# Designing a minibinder for bacterial 6,7-dimethyl-8-ribityllumazine synthase

Target sequence: MVSIEGRFNDASNFRIAIVVARFNDLITNKLLSGCIDCLQRHGVDTSESSPQLDIIWVPGSMELPLICQSLASKGKYQVLITLGAVIRGDTPHFEVVINESSKGIASVARENGIPIIYGVLTTDTMQQALERAGIKSNLGWNYALQALEMASLMKALR

Starting binder: MSKRERRRNHRELAKIDLKGMSKNEFFDKAEDILSIEELVQLIEAAGPDIEDAEDVFAEYEKIFEEEEAAEQ

All structures and binding effects described here are computed, and none has been measured.

## Helices 2 and 3

What does Asn24Phe + Glu65Ala do? The binder's Asn24 only grazes the target's Asp25, Leu26 and Asn29, while Glu65, in helix 4, makes no lasting contact.

Prediction: Binding improves greatly, and this variant becomes the working design. Phe24 lies against those same residues, and the binder's Lys23 gains contact with target Leu26. The broad ring probably covers surface that asparagine leaves open, although the two edits are not tested separately.

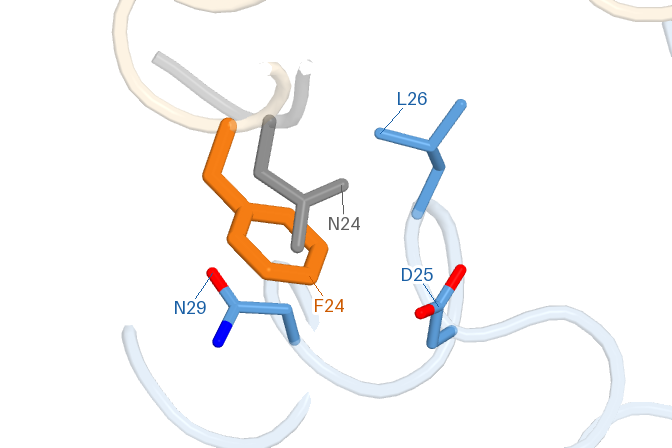
Asn24Phe, with the old side chain gray, the new one orange, and target Asp25, Leu26 and Asn29 blue. Dashes in these pictures mark polar contacts in a single prediction; the text follows the consensus of the predictions, so the two can differ.

How does Lys23Pro + Ile36Pro fare? The binder's Lys23 forms a salt bridge with target Asp25 and touches Leu26, while its Ile36 rests against target Gln127, Leu130, Glu131 and Ile135.

Prediction: The pair severely impairs binding and is discarded. No reliable bound arrangement emerges. Proline lacks a backbone amide hydrogen and may distort these helices, besides removing the original side chains.

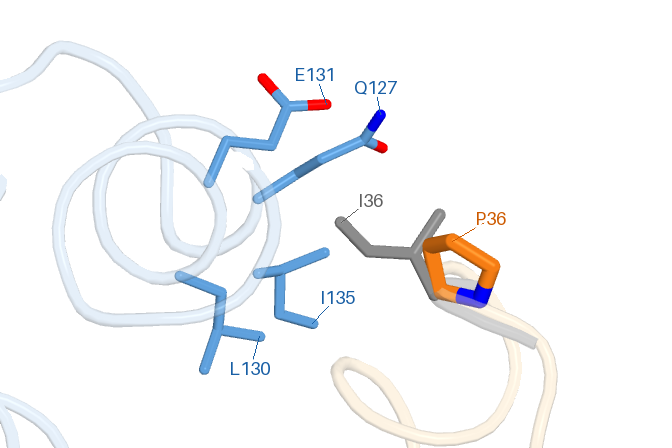
Ile36Pro overlaid on the earlier pose, with target Gln127, Leu130, Glu131 and Ile135.

What about Glu31Arg + Ile36Glu + Ile43Gln? Besides Ile36, this replaces the binder's Glu31, which pairs with target Lys30, and its Ile43, which meets target Leu26, Met126 and Leu130.

Prediction: Binding is greatly impaired, so the working design stands. The binder cannot be placed with confidence. Arginine may repel the target's lysine, and polar side chains probably suit the oily surface less well than isoleucines do.

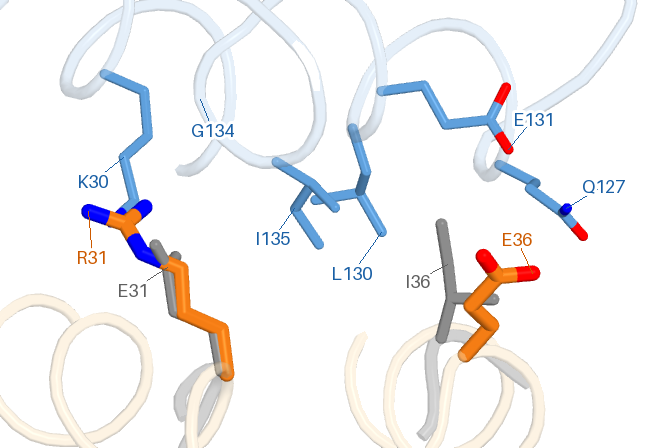
Ile36Glu and Glu31Arg overlaid on the earlier pose, near target Lys30, Leu130, Glu131 and Ile135.

## Helix 3 and the following loop

What follows from Lys3Arg + Ile43Leu? The binder's Lys3, in helix 1, has no regular target partner, whereas Ile43 sits on the target's hydrophobic patch of Leu26, Met126 and Leu130.

Prediction: This improves binding, and both edits are kept. Leu43 touches the same patch, and Arg3 stays free of the target. The binder's Phe27 and Leu39 now reach target Leu130, its Glu44 meets target Met126, and its Glu51 is no longer near the like-charged target Asp25. Leucine's different branching may let the helices settle more snugly, though Arg3 could contribute.

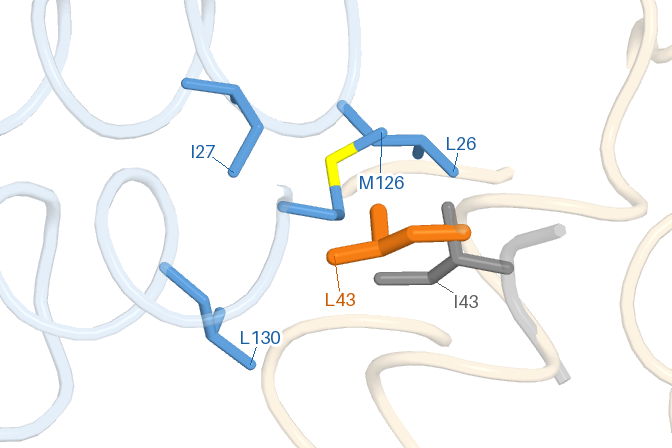
Ile43Leu among target Leu26, Ile27, Met126 and Leu130.

What is the effect of Glu44Asn + Asp49Val + Ile50Val? The binder's Glu44 leans on target Met126, while its loop residues Asp49 and Ile50 make no consistent contact.

Prediction: Binding improves, and all three edits join the working design. Asn44 just brushes target Met126, as Val50 does target Leu26, and the binder's Leu39 eases off target Leu130. The binder's Pro48 now rests on target Phe23 and makes a backbone-to-backbone hydrogen bond with target Asn24. Together the edits may help the loop approach the target, by reshaping it or removing negative charge.

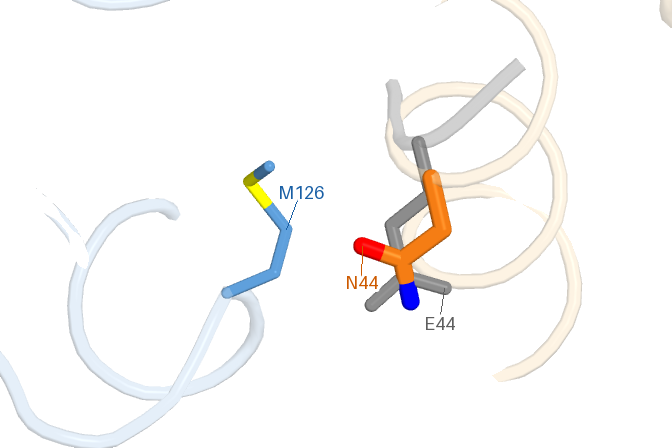
Glu44Asn beside target Met126.

## The surface around the target's Leu26 and Lys30

What happens with Asp28Leu? The binder's Asp28, in helix 2, forms a salt bridge with target Lys30.

Prediction: This edit alone strongly impairs binding and is dropped. Leu28 finds no stable partner, the binder's Pro48 loses its contacts, and its Leu43 leaves target Ile27, which it touches in the working design. Leucine cannot pair with a charge, and the distant losses suggest that the bridge helps position the whole binder.

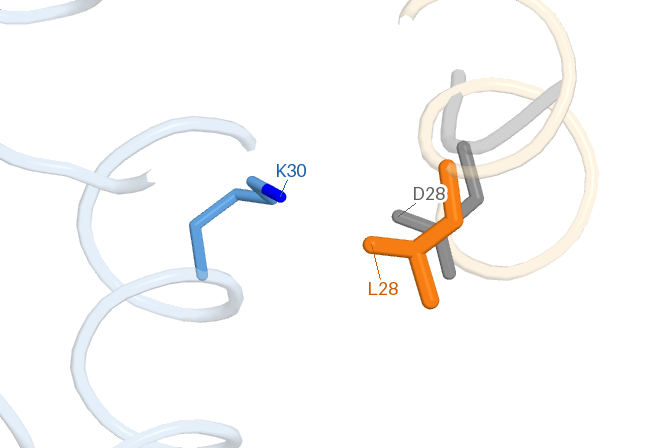
Asp28Leu beside target Lys30.

How does Leu39Tyr + Asn44Arg compare? In the binder's helix 3, Leu39 skims the target's Leu130 and Ile135, and Asn44 lightly touches the target's Met126.

Prediction: Binding is heavily impaired, and neither edit is retained. There is no dependable pose to explain why. Both replacements are larger, so crowding is one possibility.

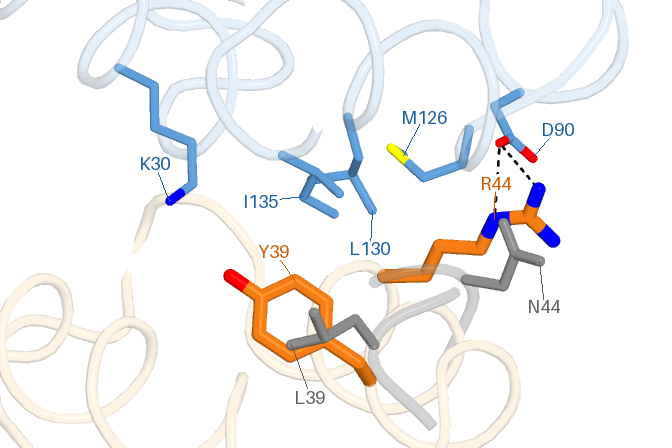
Leu39Tyr and Asn44Arg with target Lys30, Asp90, Met126, Leu130 and Ile135.

What comes of Phe24Asp + Asp28Glu? The binder's Phe24 covers target Asp25, Leu26 and Asn29, and its Asp28 pairs with target Lys30.

Prediction: These edits greatly impair binding, leaving the working design unchanged. The binder's placement becomes uncertain. Asp24 probably sacrifices the ring's packing while bringing a negative charge near target Asp25. Glu28 keeps its charge, but its extra length may fit poorly.

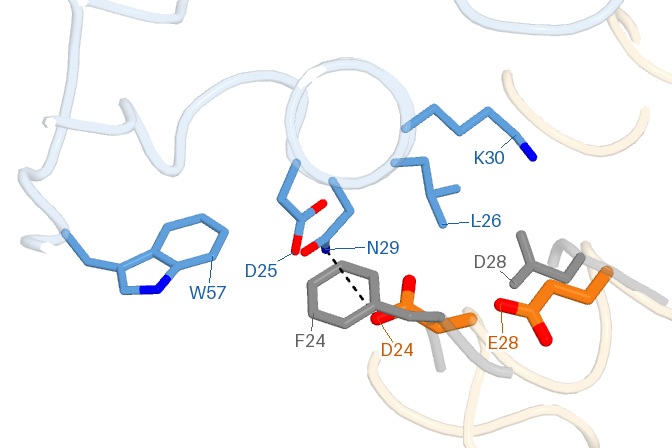
Phe24Asp and Asp28Glu with target Asp25, Leu26, Asn29, Lys30 and Trp57.

Where does Phe24Tyr + Glu31Asp + Leu43Val lead? The binder's Phe24 lies over target Leu26 and its neighbors, its Glu31 bridges to target Lys30 and touches Ile135, and its Leu43 meets target Leu26, Ile27, Met126 and Leu130.

Prediction: Binding is sharply impaired, and the variant is set aside. Tyr24 keeps the ring contacts and adds a hydrogen bond to target Asp25, while Asp31 preserves the salt bridge but loses its packing. Val43 no longer reaches target Ile27, and the binder's Pro48 contacts disappear. Shortening positions 31 and 43 may cost more than the new bond supplies.

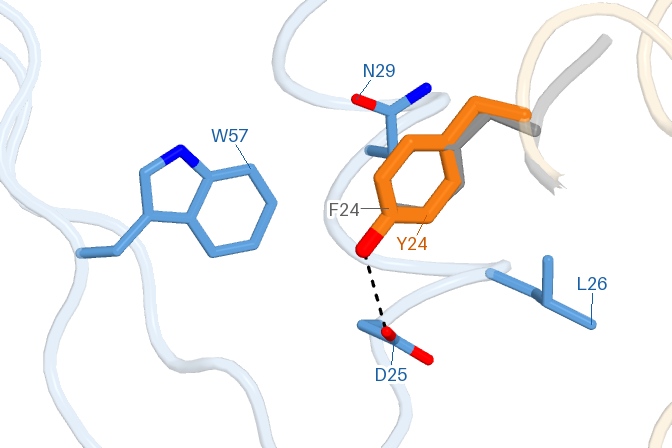
Phe24Tyr with target Asp25, Leu26, Asn29 and Trp57.

And Glu31Gln + Leu43Phe? The binder's Glu31 engages target Lys30 and Ile135, while its Leu43 spans the hydrophobic patch and target Ile27.

Prediction: The combination impairs binding by a wide margin and is not adopted. Gln31 trades the salt bridge for hydrogen bonds to the target's Lys30 and Gly134 backbone. Phe43 misses target Leu130, and the binder's Pro48 disengages, although its Leu39 gains contact with target Ile135. The lost charge, the bulkier ring or both could be responsible.

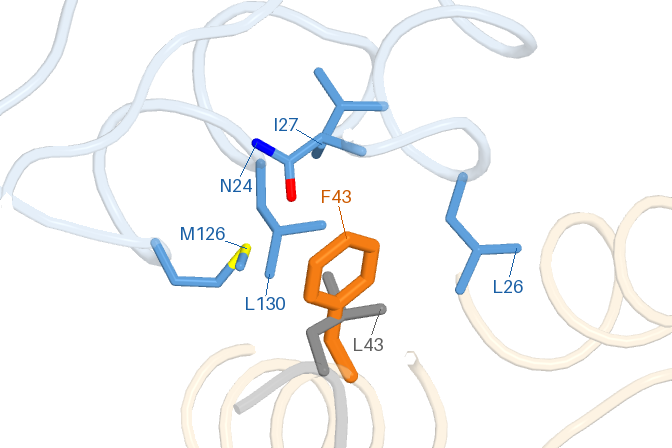
Leu43Phe with target Asn24, Leu26, Ile27, Met126 and Leu130.

What does Phe24Asp + Leu43Ile change? Both original binder residues touch target Leu26, with Phe24 also covering target Asp25 and Asn29, and Leu43 covering target Ile27, Met126 and Leu130.

Prediction: Binding is severely impaired, so the working design holds. Asp24 hydrogen-bonds to target Asn29 but loses the ring's packing, and Ile43 gives up target Ile27. The binder's Phe27 picks up target Lys30, while its Pro48 comes away. Reduced nonpolar contact is a plausible cause.

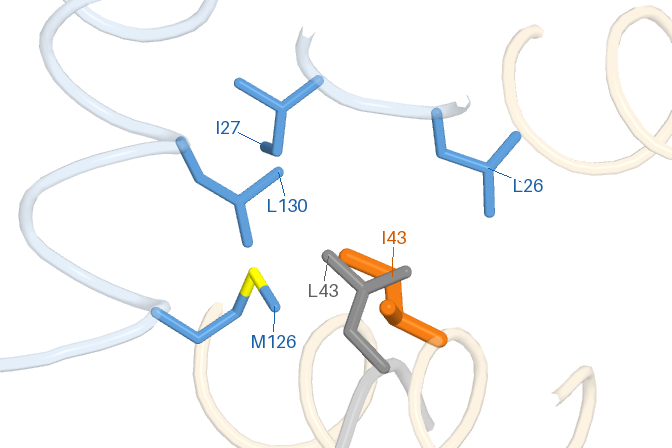
Leu43Ile among target Leu26, Ile27, Met126 and Leu130.

How does the binder respond to Phe27Leu + Asn44Leu? Its Phe27 presses against target Leu26 and Leu130, while its Asn44 only grazes target Met126.

Prediction: The pair greatly impairs binding and is left behind. Leu27 keeps target Leu26 but exchanges Leu130 for Lys30. The binder's Leu44 and Leu39 settle on target Met126 and Leu130 respectively, yet its Leu43 loses target Ile27 and its Pro48 detaches. The new hydrophobic contacts apparently cannot make up for the altered fit.

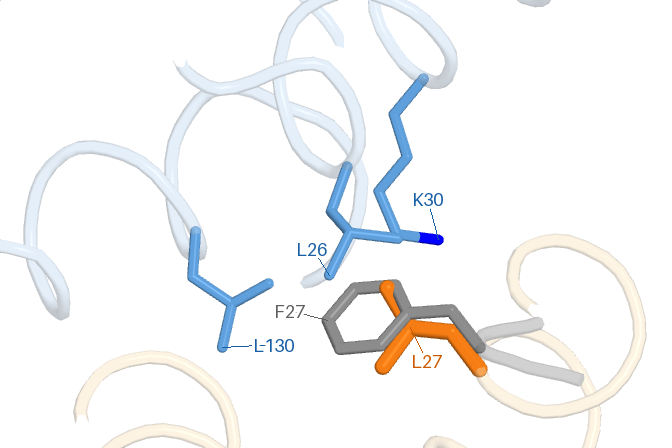
Phe27Leu with target Leu26, Lys30 and Leu130.

## The loop at Pro48 and the helices

What results from Asp28Glu + Pro48Ala? The binder's Asp28 bridges to target Lys30, and its Pro48 nestles against target Phe23 and Asn24, bonding to the latter's backbone.

Prediction: Binding is strongly impaired, and both edits are discarded. No well-defined complex emerges. Alanine could make the same backbone bond, so any cost at position 48 may lie in losing proline's ring and rigidity. The longer Glu28 could also be the cause.

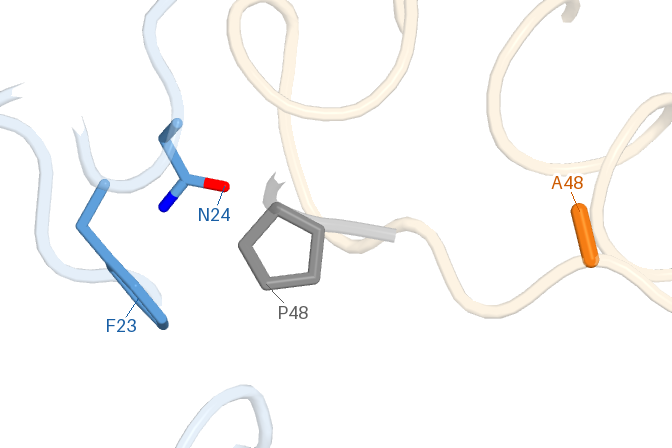
Pro48Ala overlaid on the earlier pose, with target Phe23 and Asn24.

What about Val40Ile + Pro48Phe? The binder's Val40, in helix 3, touches target Met126 and Gln127, while its Pro48 meets target Phe23 and Asn24.

Prediction: This variant heavily impairs binding and is not carried forward. Its position on the target is unresolved. Both edits add bulk, perhaps where there is little room, and losing proline may also loosen the loop.

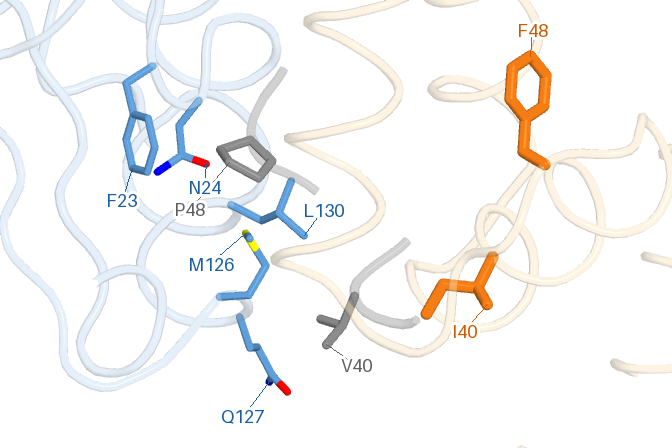
Pro48Phe and Val40Ile overlaid on the earlier pose, with target Phe23, Asn24, Met126, Gln127 and Leu130.

## Along helix 2

What does Phe27Asn do? The binder's Phe27 links the target's Leu26 and Leu130 through its ring.

Prediction: Binding is greatly impaired, so phenylalanine stays. The binder has no trustworthy placement. A small polar amide probably cannot cover these leucines, and burying it would cost favorable interactions with water.

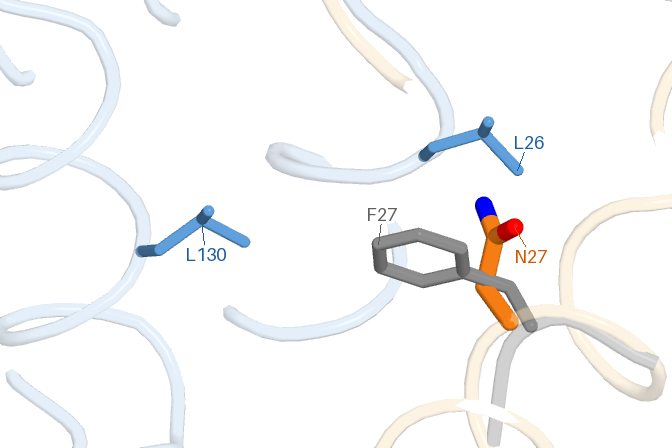
Phe27Asn overlaid on the earlier pose, with target Leu26 and Leu130.

How does Asp28Gln fare? It puts a neutral amide where the binder's aspartate pairs with target Lys30.

Prediction: The edit sharply impairs binding and is dropped. Gln28 holds no lasting contact, the binder's Val40 leaves target Met126, and its Pro48 contacts vanish. As with leucine here, losing the salt bridge seems to unsettle distant parts of the interface.

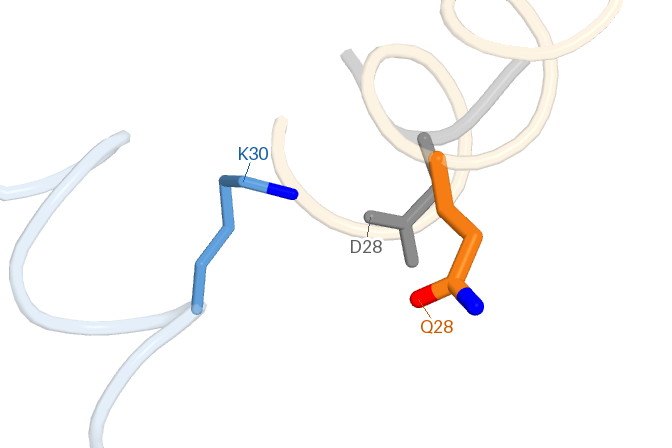
Asp28Gln beside target Lys30.

What happens with Ala30Leu? The binder's Ala30 lies in helix 2 and makes no sustained contact with the target.

Prediction: Binding improves, and the edit enters the working design. Leu30 has no regular target partner either, so the contacts do not explain the gain. It might steady the binder's own fold.

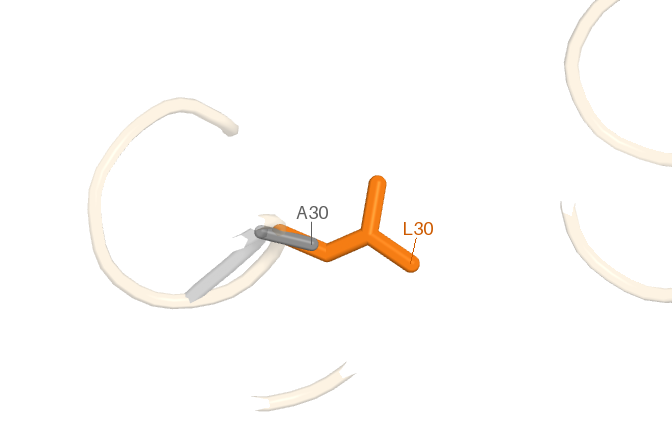
Ala30Leu, with no target residue close enough to be drawn.

## The whole interface

The best design overall carries Lys3Arg + Asn24Phe + Ala30Leu + Ile43Leu + Glu44Asn + Asp49Val + Ile50Val + Glu65Ala, a set that is predicted to improve binding greatly over the start, with a confidently modelled interface.

Its sequence is: MSRRERRRNHRELAKIDLKGMSKFEFFDKLEDILSIEELVQLLNAAGPVVEDAEDVFAEYEKIFAEEEAAEQ

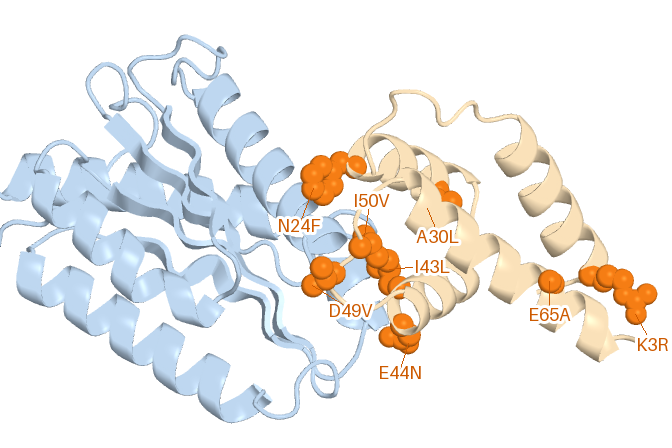
The final complex, with the target pale blue, the binder pale orange, and side chains that differ from the start as orange spheres.

The predictions favor a binder that covers the target's Leu26, Ile27, Met126 and Leu130 with closely fitted nonpolar side chains. On the binder, that means phenylalanines at 24 and 27 and leucine at 43, supported by Ile36 and Val40 near target Gln127. Complementary charges border this patch: the binder's Lys23 faces target Asp25, and its Asp28 and Glu31 face target Lys30. In the binder's loop, Pro48 holds against target Phe23 and Asn24, and Val50 reaches target Leu26.

Single edits give the clearest support to keeping the binder's Phe27 and Asp28 and to placing leucine at 30, while the other preferences rest on contacts and combined edits. The predictions argue against neutralizing Asp28, putting polar groups on the hydrophobic patch, introducing proline into the contact helices, and replacing or dislodging Pro48. Shape appears to matter alongside chemistry, since even a set of conservative edits that adds a hydrogen bond is predicted to impair binding greatly.